Side-chain edits in a minibinder against an Orbiliaceae extracellular metalloproteinase

A binder at this site must cover exposed methionine, valine and aromatic side chains while satisfying the serines, histidines and charged groups scattered among them. The site, formed by strands and loops, belongs to an extracellular metalloproteinase from Orbiliaceae, and the binder is a 71-residue helical protein. All structures and effects described here come from computation, and none has been measured.

Target sequence: MSFSWRINVTVVNNSESDMHYENCSPQVMHHDDPPTVPKGSKKTFIVSFSGADVGDHYIQYSHSGESVRLYFQSKRSTNSPITTNDPENDRRIRSSSNSGPGVYDRSVEYHVAEGLHKG

Starting binder: SETRRRYERFKRRKHRTFDEASRYFDRAAALAKQGKEESPEFQRVQARLDELFAESAYVNQQKKRLKKLMQ

The predicted pose of the binder on its target:
């Protein structure tokens, strides 16, 4: 049995480089491509993901000549929180999630800082 | 061109797939609020969502291929 989620994603670009959408993992669904997040701005958009695949779920952006991945995952329960990036894996990213008013109304927020390998 | 027309058809198919999934997410949420996560109906809703996710992955793959052909 798998669970599928619909989430609001906010990306806050706290850097001097624009973030351009590249791709997402196969089990992520979106209506339109996630938007470009200009330097110093934030954008919010909706994606869905399936818990049927236990692999990583992510949205990938370009940033300063590199790729950054915004991770999210949930346990196989309708009441489980969404887990996001581990700061030890990429210190540019700080992330959090919260419960929404409904079972599938979750939010995740990513704050992307300037990278150490600025190109 | 035929490539552009195919791309546009897949784009519309992606939108329809997303819209259908949205309706099933709404149904799943309603069932969960009623405590029916173990019901056969909830299982059928989740199974349909799995199919829609597989369809979306296929559609995205085809759109990507066609976009490369159009430059």
């Amino acid at each position: 049995m798998s669970f599928s989620w619909r989430i609001n994603v906010t990306v806050v670009n706290n850097s001097e480089s624009d973030m351009h959408y590249e791709n997402c993992s196969p089990q992520v669904m979106h209506h339109d491509d996630p938007p470009t997040v200009p330097k110093g701005s934030k954008k919010t958009f909706i994606v869905s993901f399936s818990g049927a695949d236990v692999g990583d779920h992510y949205i990938q952006y370009s940033h300063s000549g590199e790729s950054v991945r915004l991770y999210f995952q949930s346990k196989r329960s309708t009441n489980s929180p969404i887990t996001t990036n581990d700061p030890e894996n990429d210190r540019r990213i700080r992330s959090s999630s919260n419960s929404g008013p409904g079972v599938y109304d979750r939010s995740v927020e990513y704050h992307v800082a300037e990278g150490l390998h600025k190109g | 061109s035929e490539t552009r027309r195919r791309y546009e058809r897949f784009k519309r198919r992606k939108h329809r797939t997303f819209d259908e999934a949205s309706r099933y997410f709404d149904r799943a949420a309603a069932l969960a609020k009623q405590g029916k996560e173990e019901s056969p109906e909830f299982q059928r809703v989740q199974a349909r969502l799995d199919e829609l996710f597989a369809e979306s992955a296929y559609v995205n793959q085809q759109k990507k291929r066609l976009k490369k052909l159009m430059q």

Each mutant is made from and compared with the reference, the best design up to that point. Target residues are marked as such, and all others are the binder's.

1. D26Q/F42Y changes an aspartate that forms a salt bridge with target R6 and a phenylalanine that rests on target F3. The mutant is a poorer predicted binder, and its placement on the target is uncertain. Losing the charge pair is a plausible cause, but the added hydroxyl could also contribute.

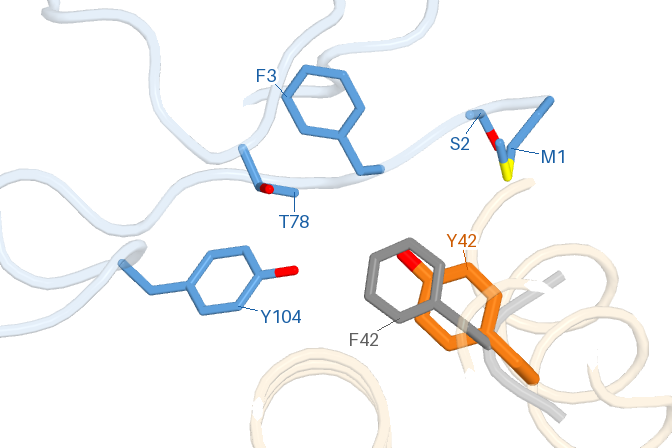
F42Y near target M1, S2, F3 and Y104, with the old side chain gray, the new one orange and target residues blue. Only one of the repeated predictions is pictured each time, with dashes for its possible hydrogen bonds; the description keeps to bonds found in a majority of the models.

2. F18D/F25S replaces two rings on the first helix: F18 lies against target M29, H30 and H31, and F25 against target S4, W5, R6, S48 and Y104. Predicted affinity falls sharply, and no reliable bound arrangement emerges. Small polar groups probably cannot replace so much nonpolar surface, although the two edits' shares are unknown.

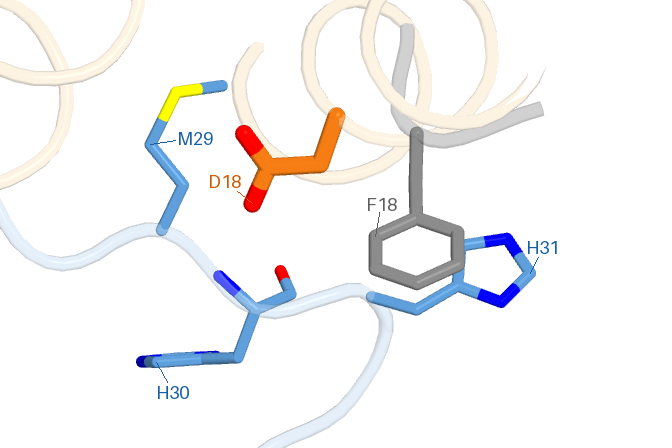
F18D with target M29, H30 and H31.

3. F25T alters only the second of those rings, the one reaching from target S4 to Y104. Predicted affinity is essentially unchanged, and the reference stands. Threonine merely grazes target S4, and A28 and Q46 lose hold of target Y104, while A57 meets target P26. The contacts do not explain this tolerance, which points suspicion toward F18D in the preceding mutant.

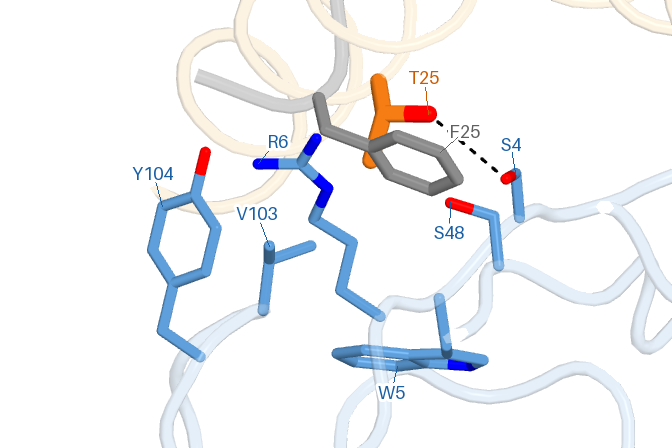
F25T with target S4, W5, R6, S48 and Y104.

4. F53D replaces a ring on the second helix that sits among target S4, M29, S48, F49 and S50. The result is a predicted loss, with no dependable model of the complex. A carboxylate would probably be costly to bury here and would leave the ring's space unfilled.

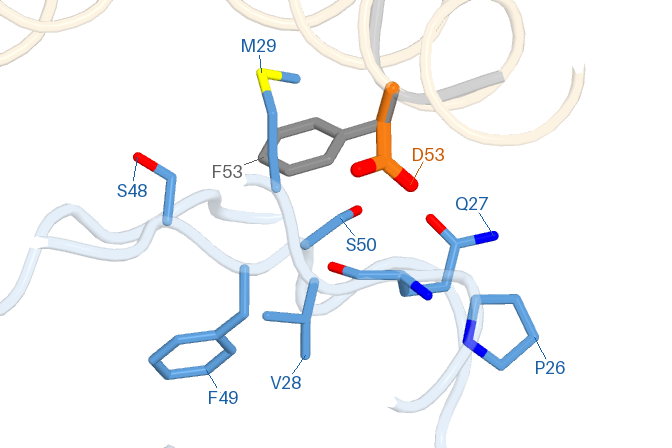
F53D laid onto the reference pose, near target M29, S48, F49 and S50.

5. K14Q edits a lysine that leans on and hydrogen-bonds to target H30. Predicted affinity is higher, and this mutant becomes the reference. The glutamine bonds to the backbone of target H30. Elsewhere F18 reaches target I46, A57 meets target P26 and K63 pairs with target D33, while Q46 loses its bond to target Y104. The shorter, neutral amide may let this loop seat more closely.

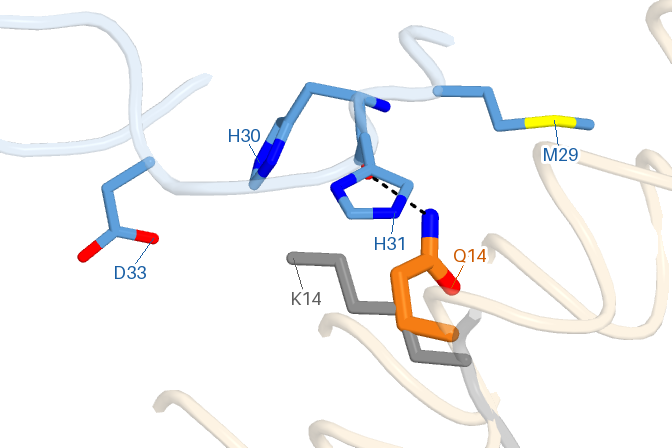
K14Q with target M29, H30, H31 and D33.

6. A21V enlarges an alanine that touches target M29. The edit is predicted to diminish binding. Valine keeps that contact, but S22 loses a hydrogen bond to target R6 and A57 leaves target P26. Branching so near the backbone may nudge the helices out of position.

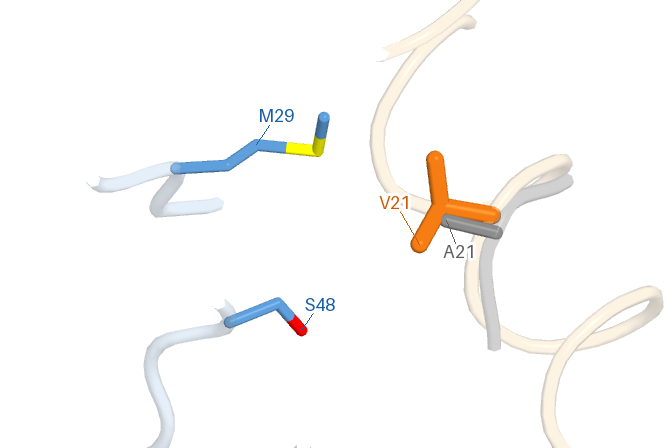
A21V with target M29 and S48.

7. F18Y adds a hydroxyl to the ring lying against target M29, H30, H31 and I46. Predicted affinity is lower. Tyrosine retains the first three contacts but loses target I46, and a salt bridge from K67 to target D33 disappears. The polar tip may be a poor match for the isoleucine.

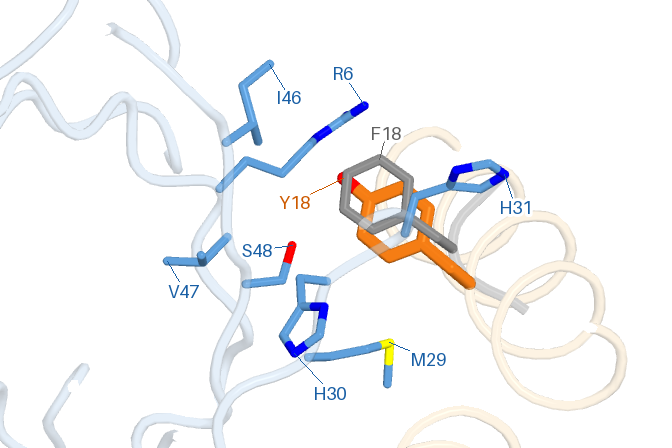
F18Y with target M29, H30, H31 and I46.

8. D19S removes a charge that only brushes target H31. This gives a predicted loss. Serine is just as peripheral, and although H15 gains a hydrogen bond to target H31, F18 leaves target I46 and the K67 salt bridge breaks. The effect appears to be indirect.

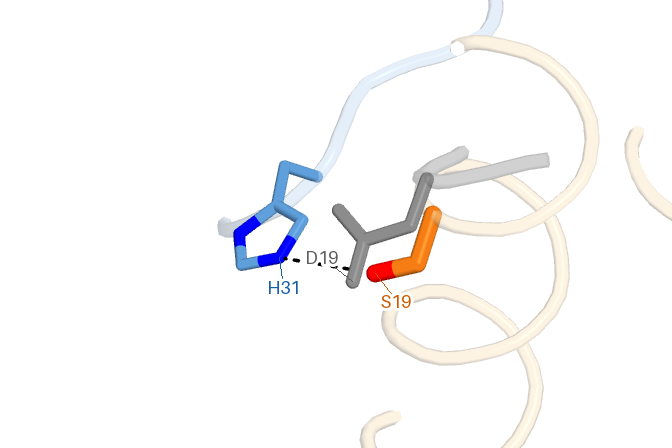
D19S with target H31.

9. K63D reverses the charge of the lysine paired with target D33. Predicted affinity falls. The two aspartates now lie close together and probably repel. K11 takes up a salt bridge with target D33, but Q14 loses its backbone bond to target H30.

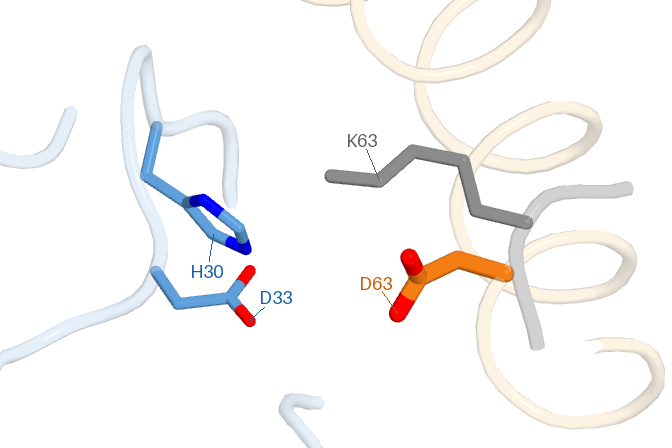
K63D with target H30 and D33.

10. F18Y/A21R changes the ring that spans target M29, H30, H31 and I46, along with the alanine on target M29. Predicted affinity holds level, and the reference is kept. The binder shifts, with R21 hydrogen-bonding to target S48 and the backbone of target V28, and Y18 touching only the two histidines. Q14, H15 and S22 each lose a hydrogen bond, while F42 and Q46 meet target F3. Since F18Y alone is a predicted loss, arginine seems to compensate in the altered pose.

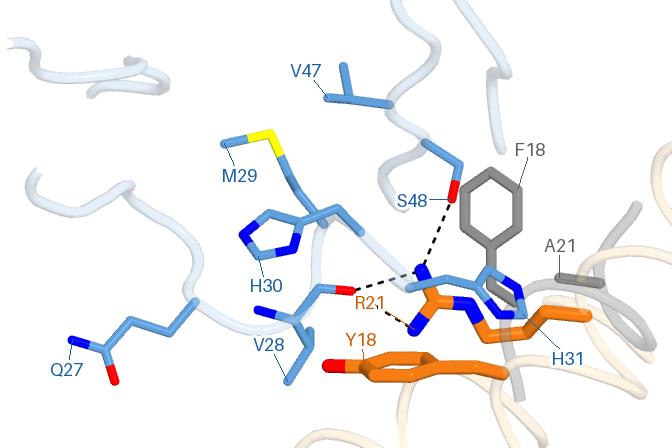
F18Y/A21R with target V28, M29, H30, H31 and S48.

11. D19Q puts an amide in place of the aspartate skirting target H31. The mutant is a poorer predicted binder. Glutamine makes no closer contact, and Q14 and H15 lose their bonds to target H30 and D32, despite some new contacts nearby. The K67 salt bridge is again absent. Both neutral replacements suggest a role for the charge of D19, though its own contacts do not reveal one.

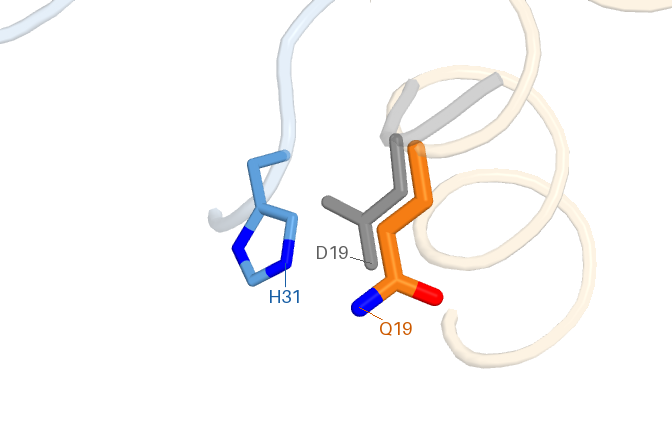
D19Q with target H31.

12. K64F replaces a lysine in glancing contact with target N23. There is no appreciable change in predicted affinity, and the edit is not retained. The ring does settle against target N23, but covering a polar residue at the rim probably offers little.

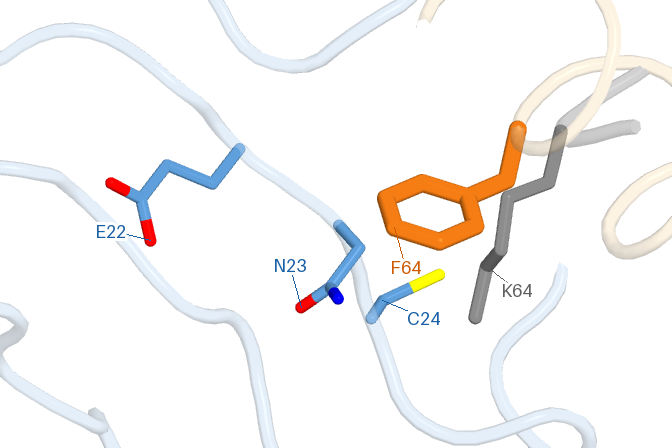
K64F with target E22, N23 and C24.

13. Q46L/D50E alters a glutamine resting on target M1 and an aspartate that scarcely reaches target S2. The pair is predicted to diminish binding. Neither new residue holds a lasting contact, and F18, F25 and A28 part from target I46, R6 and Y104, respectively. The loosening seems to spread across the interface and cannot be assigned to either edit.

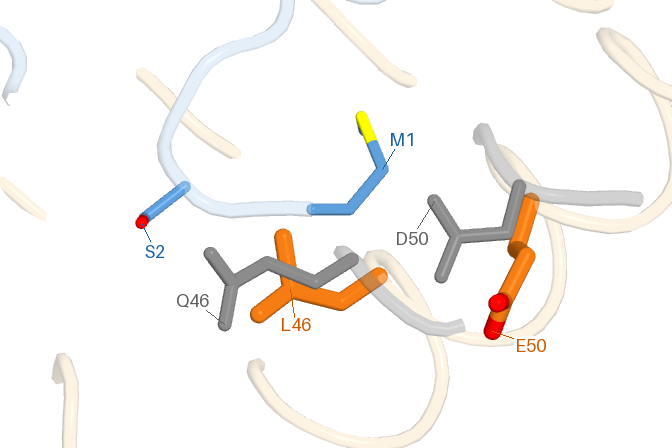
Q46L/D50E with target M1 and S2.

14. S22N lengthens a serine that hydrogen-bonds to target R6 through both its side chain and its backbone. The outcome is a predicted gain, and the mutant is the new reference. Asparagine also bonds to target R6. Its amide oxygen may be better placed to accept from the arginine, although no added contact accounts for the gain.

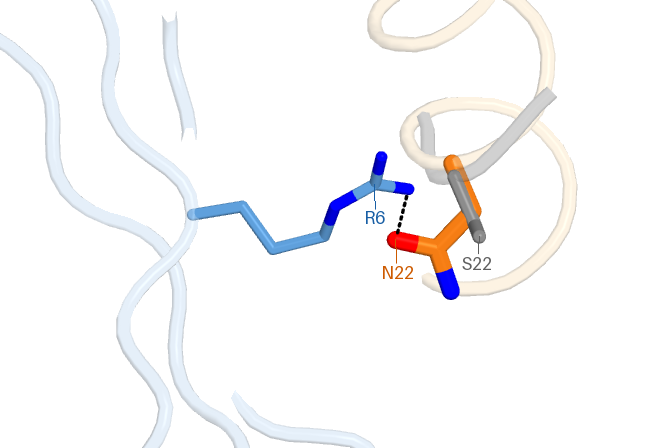
S22N with target R6.

15. D50P/K63E changes an aspartate that now has no stable target contact and the lysine bridging to target D33. Predicted affinity is far lower. P50 also stays clear of the target, E63 brings a negative charge close to target D33, and Q14 loses its bond to target H30. This echoes K63D, and proline may add to the damage by distorting the second helix.

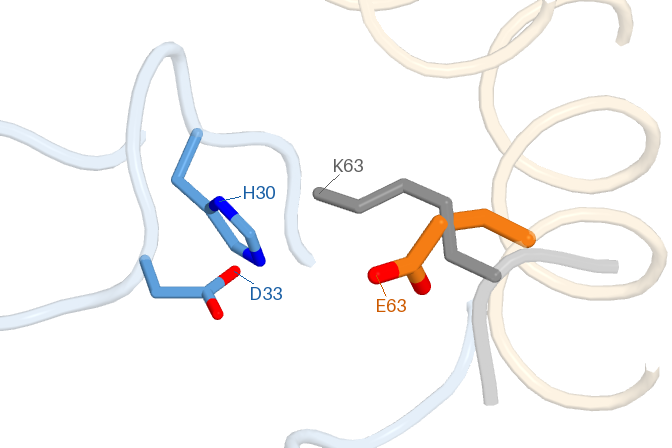
K63E with target H30 and D33.

16. Q14D/N60M replaces the glutamine bonded to the backbone of target H30 and an asparagine lightly touching target V28 and H30. A large predicted loss follows, and the binding mode becomes uncertain. Aspartate is shorter, cannot donate a hydrogen bond and adds charge near an acidic loop, but the methionine may share responsibility.

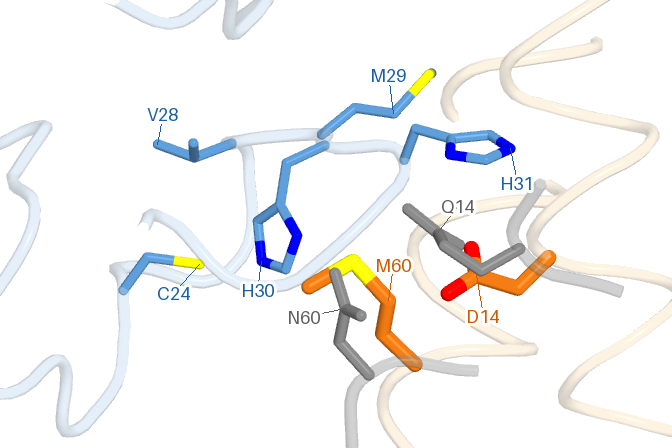
Q14D/N60M with target V28, M29, H30 and H31.

17. T17V/A29G edits two marginal residues, T17 beside target M29 and A29 beside target V103 and Y104. Together they are predicted to boost binding, and both enter the reference. Their own contacts stay faint, but A32 now rests on target V103 and Q46 bonds to the backbone of target S2. Glycine may allow a closer approach and valine may better suit the methionine, though neither is tested alone.

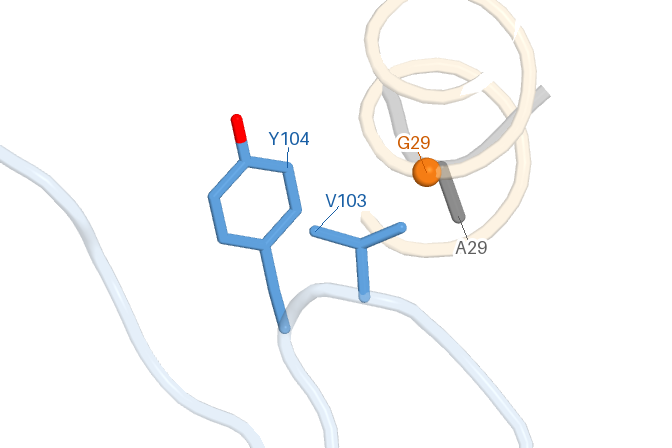
A29G with target V103 and Y104.

18. F53Y adds a hydroxyl to the ring set among target S4, M29, S48, F49 and S50. Predicted affinity falls steeply. Tyrosine keeps all these contacts and adds hydrogen bonds to target S48 and the backbone of target F49, so the contacts alone do not explain the result. Burying the hydroxyl may cost more than its bonds return.

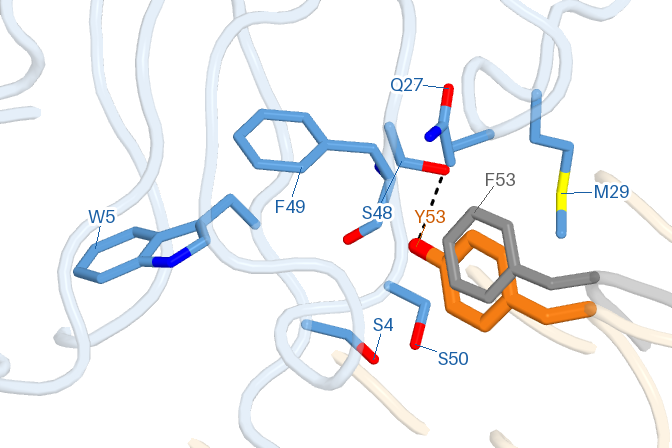
F53Y with target S4, M29, S48, F49 and S50.

The best design is mutant 17, which carries K14Q/T17V/S22N/A29G. It is a far better predicted binder than the starting design, and its interface is modelled with confidence.

Final binder: SETRRRYERFKRRQHRVFDEANRYFDRAGALAKQGKEESPEFQRVQARLDELFAESAYVNQQKKRLKKLMQ

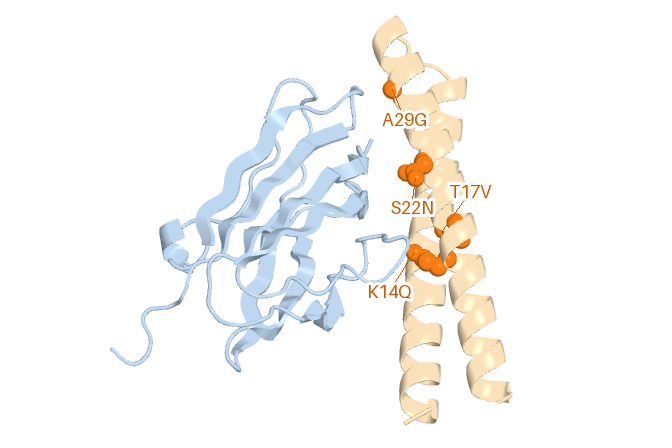
The final complex, with the target pale blue, the binder pale orange and side chains that differ from the start as orange spheres.

The predictions favor two phenylalanines flanking target M29: F53, which also meets target S48, F49 and S50, and F18, which extends over target H30, H31 and I46. A hydroxyl alone on either ring lowers predicted affinity, as does aspartate at position 53. F25 makes broad contact but can give way to threonine. At position 21, alanine is preferred to valine, while arginine is tolerated alongside Y18 in a shifted pose.

Around this core, the predictions favor neutral amides, with Q14 on the backbone of target H30 and N22 on target R6. V17 and G29 are favored as a pair. D19 is worth keeping despite its slight contact, and so, on the evidence of double mutants only, are D26 opposite target R6 and Q46 near the start of the target chain. Lysine is preferred at position 63, although its salt bridge is not among the final model's main contacts. The features to avoid are acidic side chains facing target D33, polar groups buried in the core and, probably, proline within the second helix.